Researcher: The target is a FecR protein domain-containing protein from a bioreactor metagenome.

Target sequence: MVSETGEIRLNAAKRNFTVCTPRTESVTLESGELAAGTLRVEKADCFQTVAAISLDGKALPQSEKILVLHLTNVVNSGMVFDDNSFRLLRDWGGLPLLLRRGKAVIEMKSTADYRVEALSAVGEILGEVRGERQDGVFRFNADTGAFPGGVMAYQLRRR

Starting minibinder: GDDTIEDLKEILRIIKEMVEFLVDMLEAIEEEEKEDDHEDDEEKEMFKEMKELLIEVIQQFIQVMLLLLQSLKKS

In silico complex, binder last:
Amino acid sequence: MVSETGEIRLNAAKRNFTVCTPRTESVTLESGELAAGTLRVEKADCFQTVAAISLDGKALPQSEKILVLHLTNVVNSGMVFDDNSFRLLRDWGGLPLLLRRGKAVIEMKSTADYRVEALSAVGEILGEVRGERQDGVFRFNADTGAFPGGVMAYQLRRR
Amino acid sequence: GDDTIEDLKEILRIIKEMVEFLVDMLEAIEEEEKEDDHEDDEEKEMFKEMKELLIEVIQQFIQVMLLLLQSLKKS
């Protein structure tokens, strides 16, 4: 079992949070940039969480199959929220869901080059996203509004 | 992609473990807040901000879990 918790950092004043374990990392930030271990987020334009999950049992730097979640806020179409009432589970409502438009540059410290495929909320492949490798880092642009219906995740597979 | 039902189940398991960990963190923060009878308003505000941030992160991951469950039901 690799449920070992790694380093966790929480900064309430800056509203950022990181989780760093061998196979799973996440970064939560208001904007700008923040890194966990292998995962780095840059140029975030809104509050968002990015999580990287290794799917092949290997640690993230050596993984050949990675799921990257790109989480902004998801609301039902036409809903208006009092932000303070957002805490409780509600009926998850009808479709379509509204994804908050959010952008970031996502970087992975990795030994591999990856094919990046954007995924919808239901796991359908929406299209390929261009990534590039420079100086031991693989990077690509994340944008929840890049494809009709919204992008919630990316599948990275070693080339 | 091929059939990915096993991948979806594994992803759901990992996210569920992460959510459980985050809830444990939230509970630990709430317990620390109750045991600290501090007069410092800055520390009280810090606990509030920490809890609010964790709740937002938990909600984001719960939304993903629910969407993954919908995908499994369609399978």

Modeller: All structures and binding effects here are computed, not measured.

Researcher: The first candidate changes the binder's Glu49 and Phe61 to Asn. Glu49 grazes target Ala12 and Ala13, while Phe61 rests on target Thr49, Ala51 and Leu71.

Modeller: The pair is disfavored by the calculation, and no reliable placement emerges. Losing a ring that covers the target's strands may be the cost, though the mutations aren't separated. The starting design remains the parent.

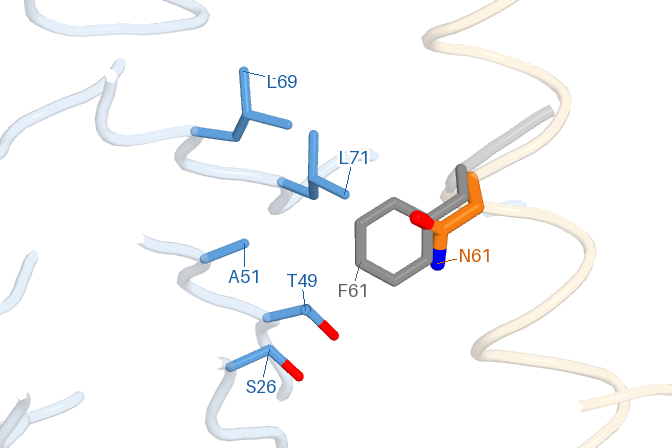
Phe61 to Asn near target Thr49, Ala51 and Leu71, with the old side chain gray, the new one orange and target residues blue. Here and below, any dashes link polar atoms that lie close in one sampled model; the text counts only contacts that most of the models share.

Researcher: What about Met25 to Gln, in the binder's first helix? The methionine touches target Ile8 and Phe17.

Modeller: Predicted affinity rises, making this the parent. Gln25 keeps Ile8 but leaves Phe17, and binder Phe61 gains target Leu69. The contacts offer no clear explanation.

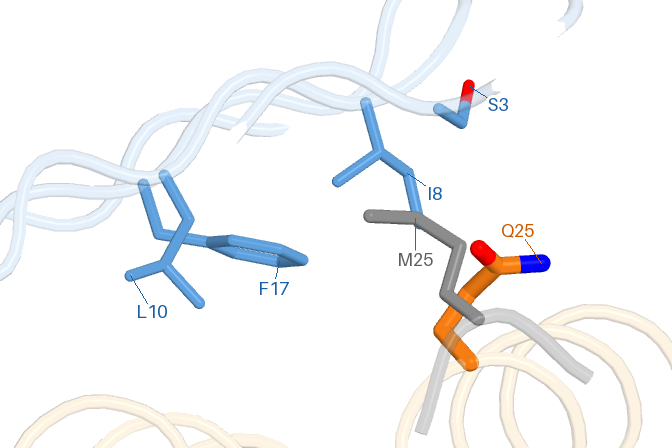
Met25 to Gln, beside target Ile8 and Phe17.

Researcher: And Glu49 to Asp with Leu53 to Glu, in the second helix? Glu49 is peripheral, and Leu53 lies against target Arg15, Asn16 and Phe47.

Modeller: Computed binding goes down sharply, with no dependable bound structure, so both are dropped. Even near an arginine, burying a carboxylate in place of leucine could be costly.

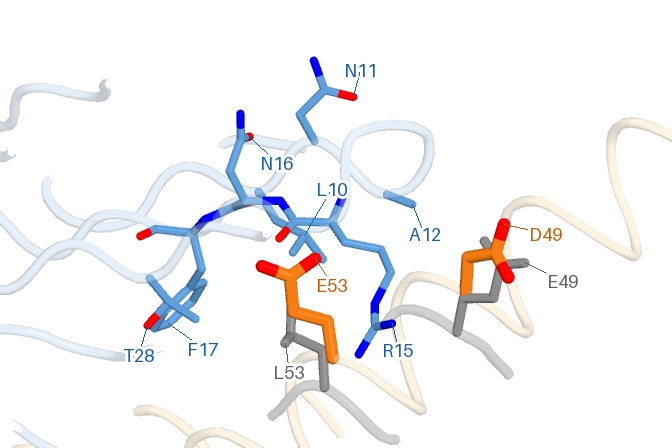
Leu53 to Glu and Glu49 to Asp, near target Ala12, Arg15 and Asn16.

Researcher: Next come Phe61 to Tyr and Leu68 to Phe. Phe61 covers target Thr49, Ala51, Leu69 and Leu71, while Leu68 has no lasting contact.

Modeller: This ranks higher and becomes the parent. The binder shifts, Tyr61 keeps the ring's contacts and hydrogen-bonds to target Ser26, and Phe68 reaches target Ala121. Either the added hydroxyl or the extra nonpolar coverage could be responsible.

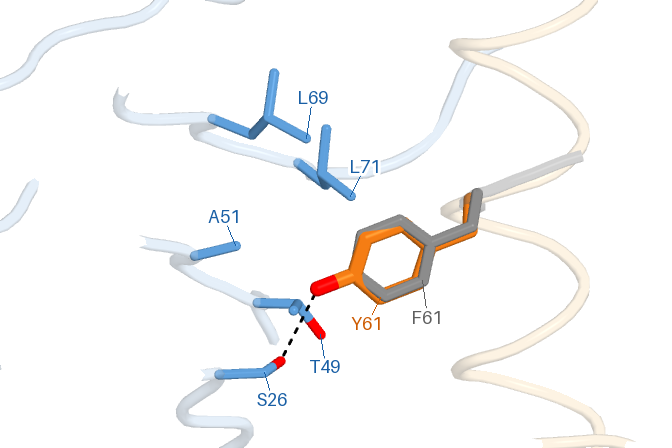
Phe61 to Tyr, among target Ser26, Thr49, Leu69 and Leu71.

Researcher: Binder Asp7 forms a salt bridge with target Lys65. What does Asp7 to Asn do?

Modeller: It is predicted to boost binding and is kept, although Tyr61 loses its hydrogen bond. Asn7 nestles against target Gly123 and hydrogen-bonds to that residue's backbone and to target Gln155. An amide can donate as well as accept hydrogen bonds, which may suit this spot better than a charge.

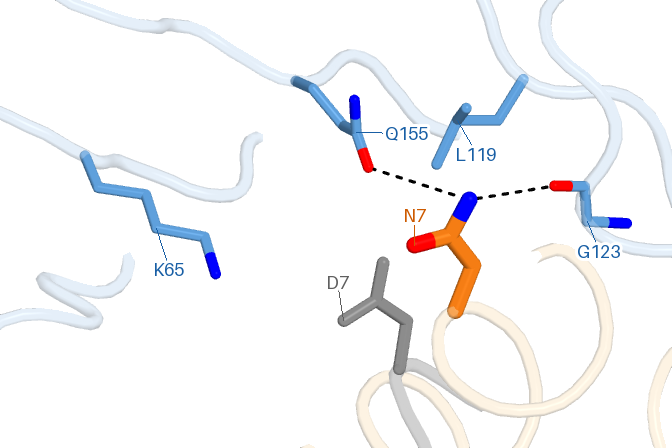
Asp7 to Asn, with target Lys65, Gly123 and Gln155.

Researcher: How about Leu22 to Glu, where the leucine touches target Phe17?

Modeller: Predicted affinity holds about level, and the parent stays. Glu22 makes no persistent contact, while binder Met18 picks up target Thr24. The leucine's contact seems to matter little.

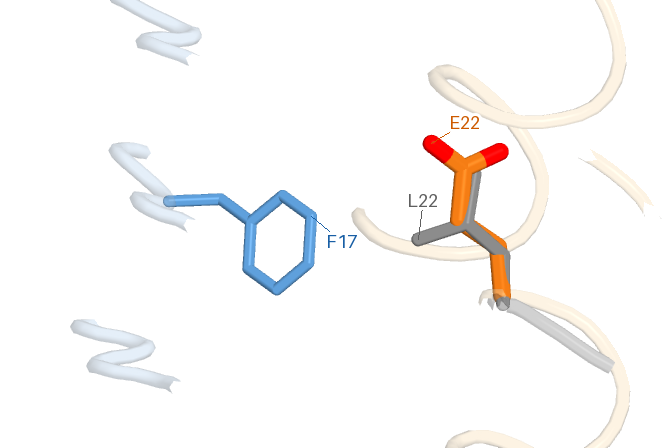
Leu22 to Glu, next to target Phe17.

Researcher: Now Leu53 to Lys. In the parent, this leucine meets target Leu10, Arg15, Asn16 and Phe47.

Modeller: The calculation strongly disfavors it and cannot place the binder reliably, so leucine stays. As a lone mutation, it shows that this position matters. Lysine probably brings charge into a sheltered site, close to the positive Arg15.

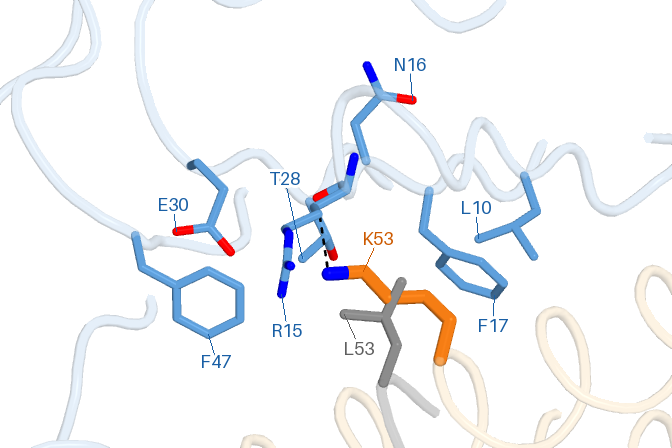
Leu53 to Lys, amid target Leu10, Arg15, Asn16 and Phe47.

Researcher: What of Phe21 to Tyr with Leu53 to Gln? Phe21 lies on target Ile8 and Val19, and Leu53 in the site just described.

Modeller: Predicted affinity falls steeply, and neither is kept. Tyr21 retains its neighbors and hydrogen-bonds to target Glu7. Gln53 bonds to the backbone of target Asn16 but loses Phe47. The new hydrogen bonds may not repay the lost nonpolar contact.

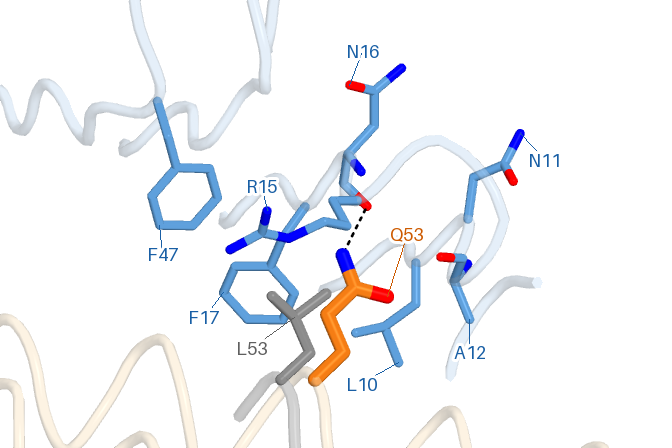
Leu53 to Gln, near target Leu10, Asn16 and Phe47.

Researcher: Consider Asn7 to Gln and Gln59 to Arg. Asn7 bonds to target Gly123 and Gln155, and Gln59 only brushes target Arg87.

Modeller: That candidate ranks lower and is set aside. Gln7 holds Gln155 but loses Gly123, and Arg59 finds no regular partner. The longer amide may fit the loop poorly, though Arg59 could share the blame.

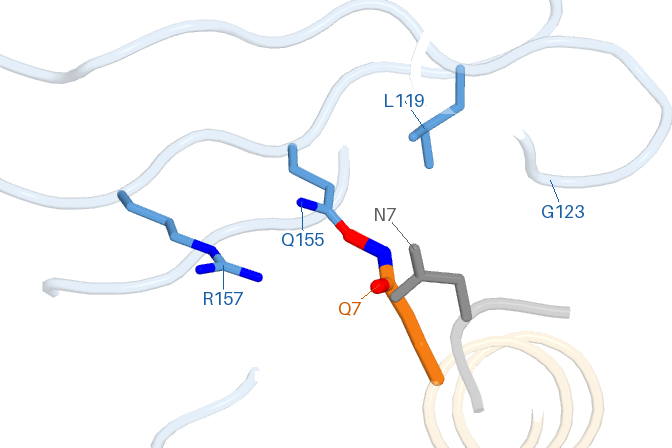
Asn7 to Gln, beside target Gly123 and Gln155.

Researcher: And Ile11 to Ser with Leu53 to Gln? Ile11 sits against target Leu67, and Leu53 between target Leu10, Arg15, Asn16 and Phe47.

Modeller: Binding is predicted to diminish greatly, so the parent stands. The binder moves, and Ser11 hardly reaches the target. Gln53 bonds to the backbone of Arg15 and Asn16, again without Phe47. Both mutations trade nonpolar surface for polar groups, so both may contribute.

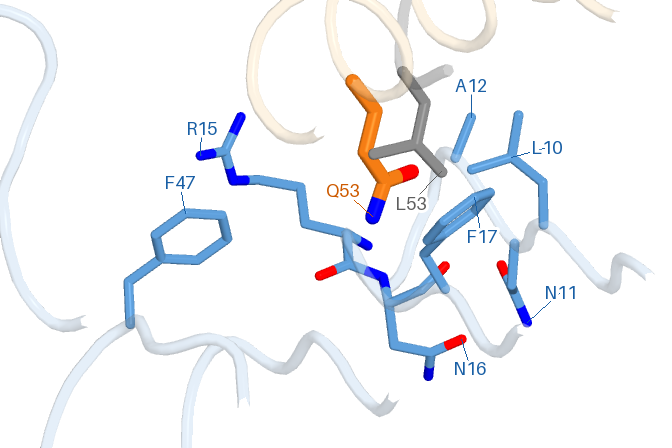
Leu53 to Gln, with target Arg15, Asn16 and Phe47.

Researcher: Then Glu45 to Lys and Leu67 to Ile? Glu45 has no regular target partner, while binder Leu67 touches target Leu97, Ala121 and Met152.

Modeller: Computed binding goes up, and both carry forward. Lys45 also stays clear of the target. Ile67 keeps Met152 and exchanges the others for target Val74. Its branching may fit better, but the charge reversal could matter too.

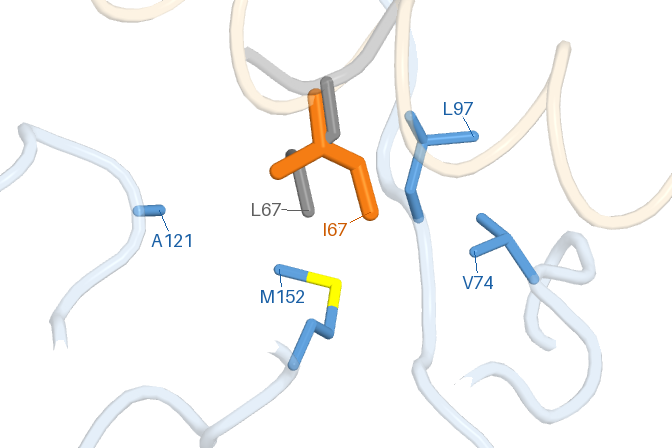
Leu67 to Ile, among target Val74, Leu97, Ala121 and Met152.

Researcher: Take Phe21 to Lys, Ile29 to Met and Tyr61 to Trp. Phe21 contacts target Ile8 and Val19, Ile29 target Met1, and Tyr61 target Thr49 and Leu71.

Modeller: The set ranks far lower and is discarded. Lys21 forms a salt bridge with target Glu7 but loses Val19, Met29 keeps Met1, and Trp61 adds target Ala51 and Leu69. Losing the ring at 21 or crowding at 61 might outweigh those gains.

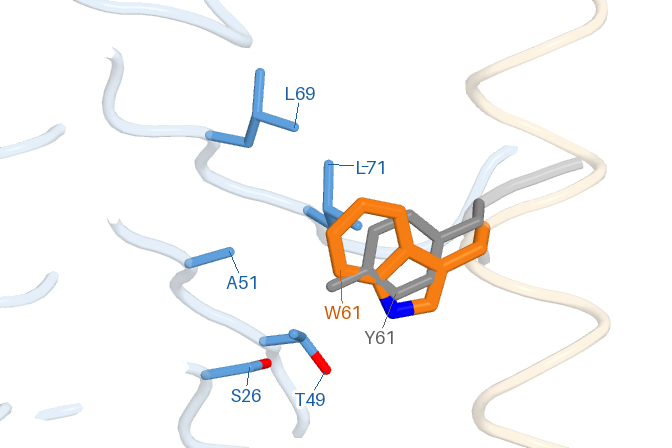
Tyr61 to Trp, over target Thr49, Ala51, Leu69 and Leu71.

Researcher: What happens with Val57 to Ile? The valine leans on target Thr28.

Modeller: Computed binding is essentially unchanged, and valine stays. Ile57 touches target Phe17 as well as Thr28, so there appears to be room for another carbon but little reward.

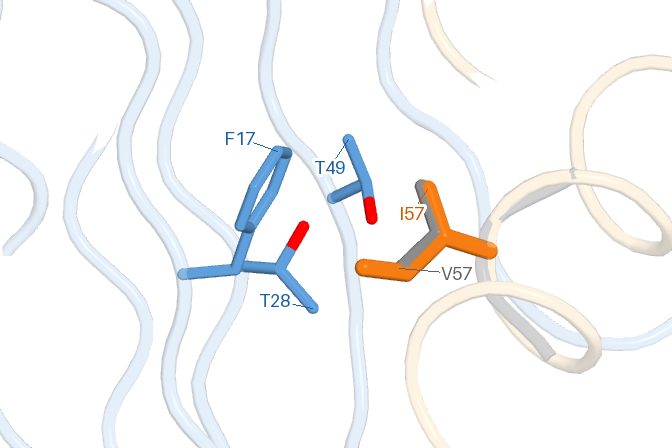
Val57 to Ile, near target Phe17 and Thr28.

Researcher: What does Leu22 to Glu do in the current parent, where the leucine still meets target Phe17?

Modeller: It ranks about the same and isn't adopted. This time Glu22 touches Phe17. The position probably lies at the rim, where a carboxylate can stay in water.

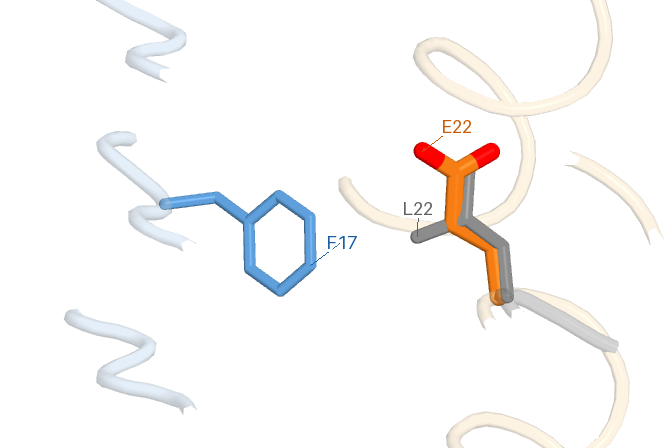
Leu22 to Glu, alongside target Phe17.

Researcher: How about Ile11 to Glu with Leu53 to Ser? They replace side chains touching target Leu67 and the target's Leu10, Arg15, Asn16 and Phe47 site, respectively.

Modeller: Predicted affinity falls a long way, with no trustworthy binding position, and the parent is retained. A charge facing leucine and a serine too small to fill its site are both plausible causes.

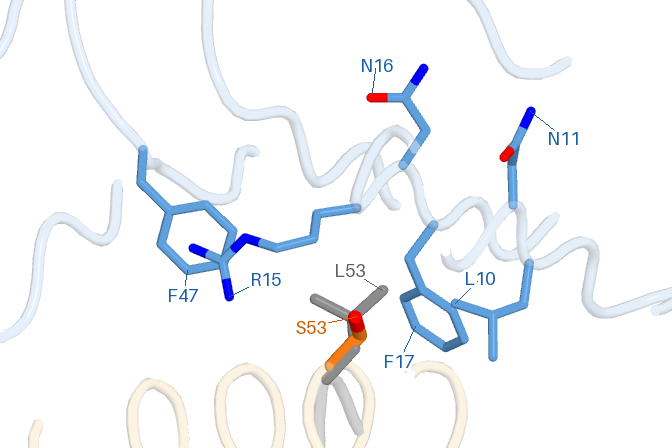
Leu53 to Ser, near target Leu10, Arg15, Asn16 and Phe47.

Researcher: Next are Glu10 to Gly, Leu54 to Thr and Gln60 to Asn. Glu10 touches target Leu55, and Leu54 target Phe17. Gln60 contacts target Phe47 and Leu71 and hydrogen-bonds to target Thr49.

Modeller: These are heavily disfavored by the calculation and dropped. Gly10 loses contact, Thr54 still meets Phe17, and Asn60 keeps only the Thr49 bond. Shorter side chains cover less surface, and glycine may loosen the helix, but the effects can't be separated.

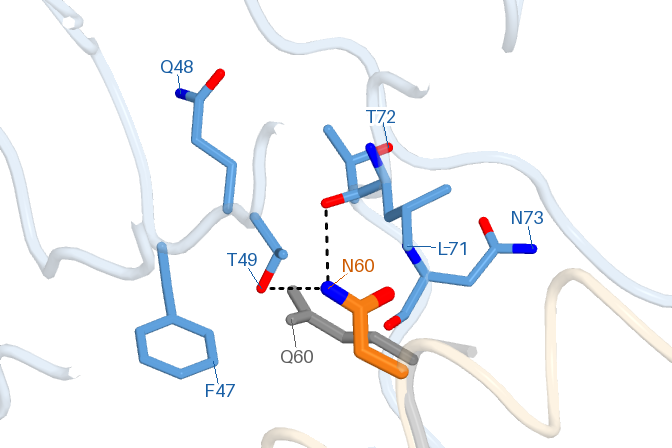
Gln60 to Asn, with target Phe47, Thr49 and Leu71.

Researcher: And Thr4 to Glu, Ile14 to Ala and Glu35 to Asn? Thr4 adjoins target Gly123 and Glu124, Ile14 touches target Ile53 and Leu67, and Glu35 has no steady partner.

Modeller: Together they are predicted to boost binding, giving a new parent. Glu4 keeps the loop contacts, Ala14 retains only Ile53, and Asn35 stays off the target. Binder Glu10 gains a salt bridge with target Lys65. Alanine might let the helix settle differently, but no single mutation can be credited.

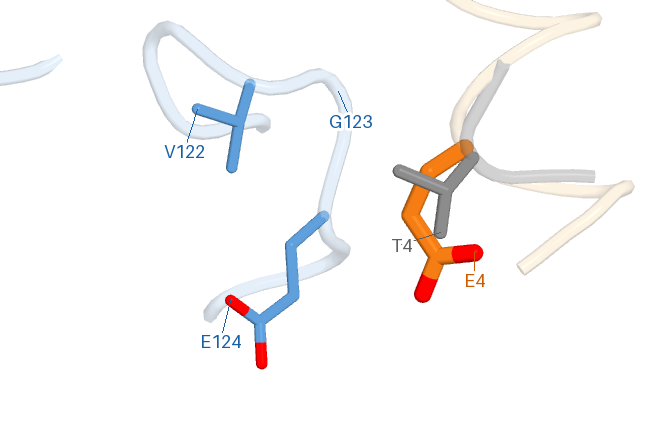
Thr4 to Glu, by target Val122, Gly123 and Glu124.

Researcher: What about Ile11 to Met? The isoleucine still rests on target Leu67.

Modeller: Computed binding goes down, so isoleucine remains. Met11 reaches target Leu119 too, but elsewhere binder Met18 loses target Thr24 and binder Ile67 loses target Met152. A compact, branched side chain may seat the helix better than a long, flexible one.

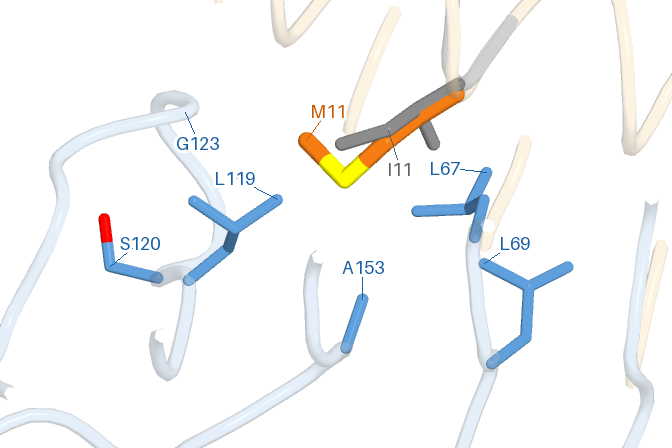
Ile11 to Met, near target Leu67 and Leu119.

Researcher: How do Leu22 to Glu, Met50 to Gln and Val57 to Ile fare together? Leu22 touches target Phe17, Met50 target Met1 and Leu10, and Val57 target Phe17 and Thr28.

Modeller: The ranking hardly moves, and the parent is unchanged. Glu22 and Ile57 preserve those contacts, while Gln50 keeps only Leu10. These positions seem tolerant, although opposing effects could cancel.

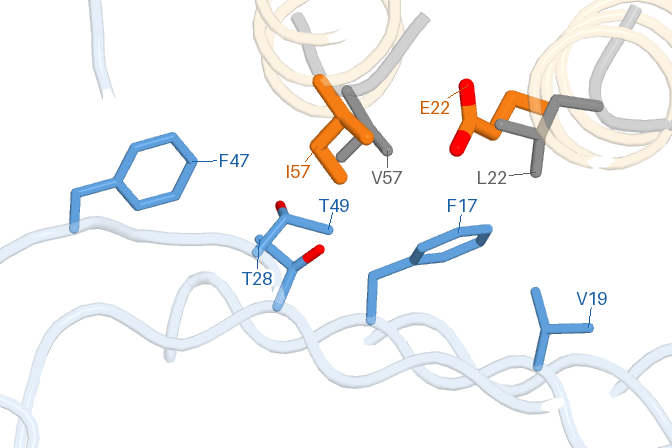
Val57 to Ile and Leu22 to Glu, around target Phe17 and Thr28.

Researcher: Which design is best overall?

Modeller: The current parent, which ranks far higher than the start and has a confidently predicted interface. It carries Glu4, Asn7, Ala14, Gln25, Asn35, Lys45, Tyr61, Ile67 and Phe68.

Final sequence: GDDEIENLKEILRAIKEMVEFLVDQLEAIEEEEKNDDHEDDEEKKMFKEMKELLIEVIQQYIQVMLIFLQSLKKS

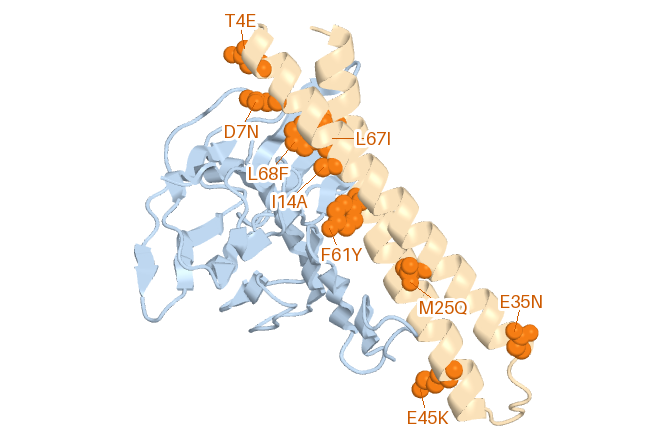
The final complex, with the target pale blue, the binder pale orange and side chains that differ from the start as orange spheres.

Researcher: What does this target want from a binder?

Modeller: The predictions favor two helices laying nonpolar side chains across its strands. The clearest requirement is binder Leu53, against target Leu10, Arg15, Asn16 and Phe47. Every candidate with a charged or polar residue there ranks far lower, though only lysine appears alone. At binder position 11, isoleucine is preferred over methionine against target Leu67.

Polar side chains are favored where they reach specific partners: binder Asn7 with target Gly123 and Gln155, and probably binder Gln60 with target Thr49. Binder position 25 also prefers glutamine to methionine.

Evidence from combined mutations supports rings at binder 21, over target Ile8 and Val19, and at 61, over target Thr49 and Leu71, with Ile67 and Phe68 near target Met152. Binder 22 accepts glutamate, 57 accepts isoleucine, and 14 can be small. The predictions argue against giving up the main nonpolar contacts for new hydrogen bonds or charges, and against assuming that a larger side chain helps because it touches more.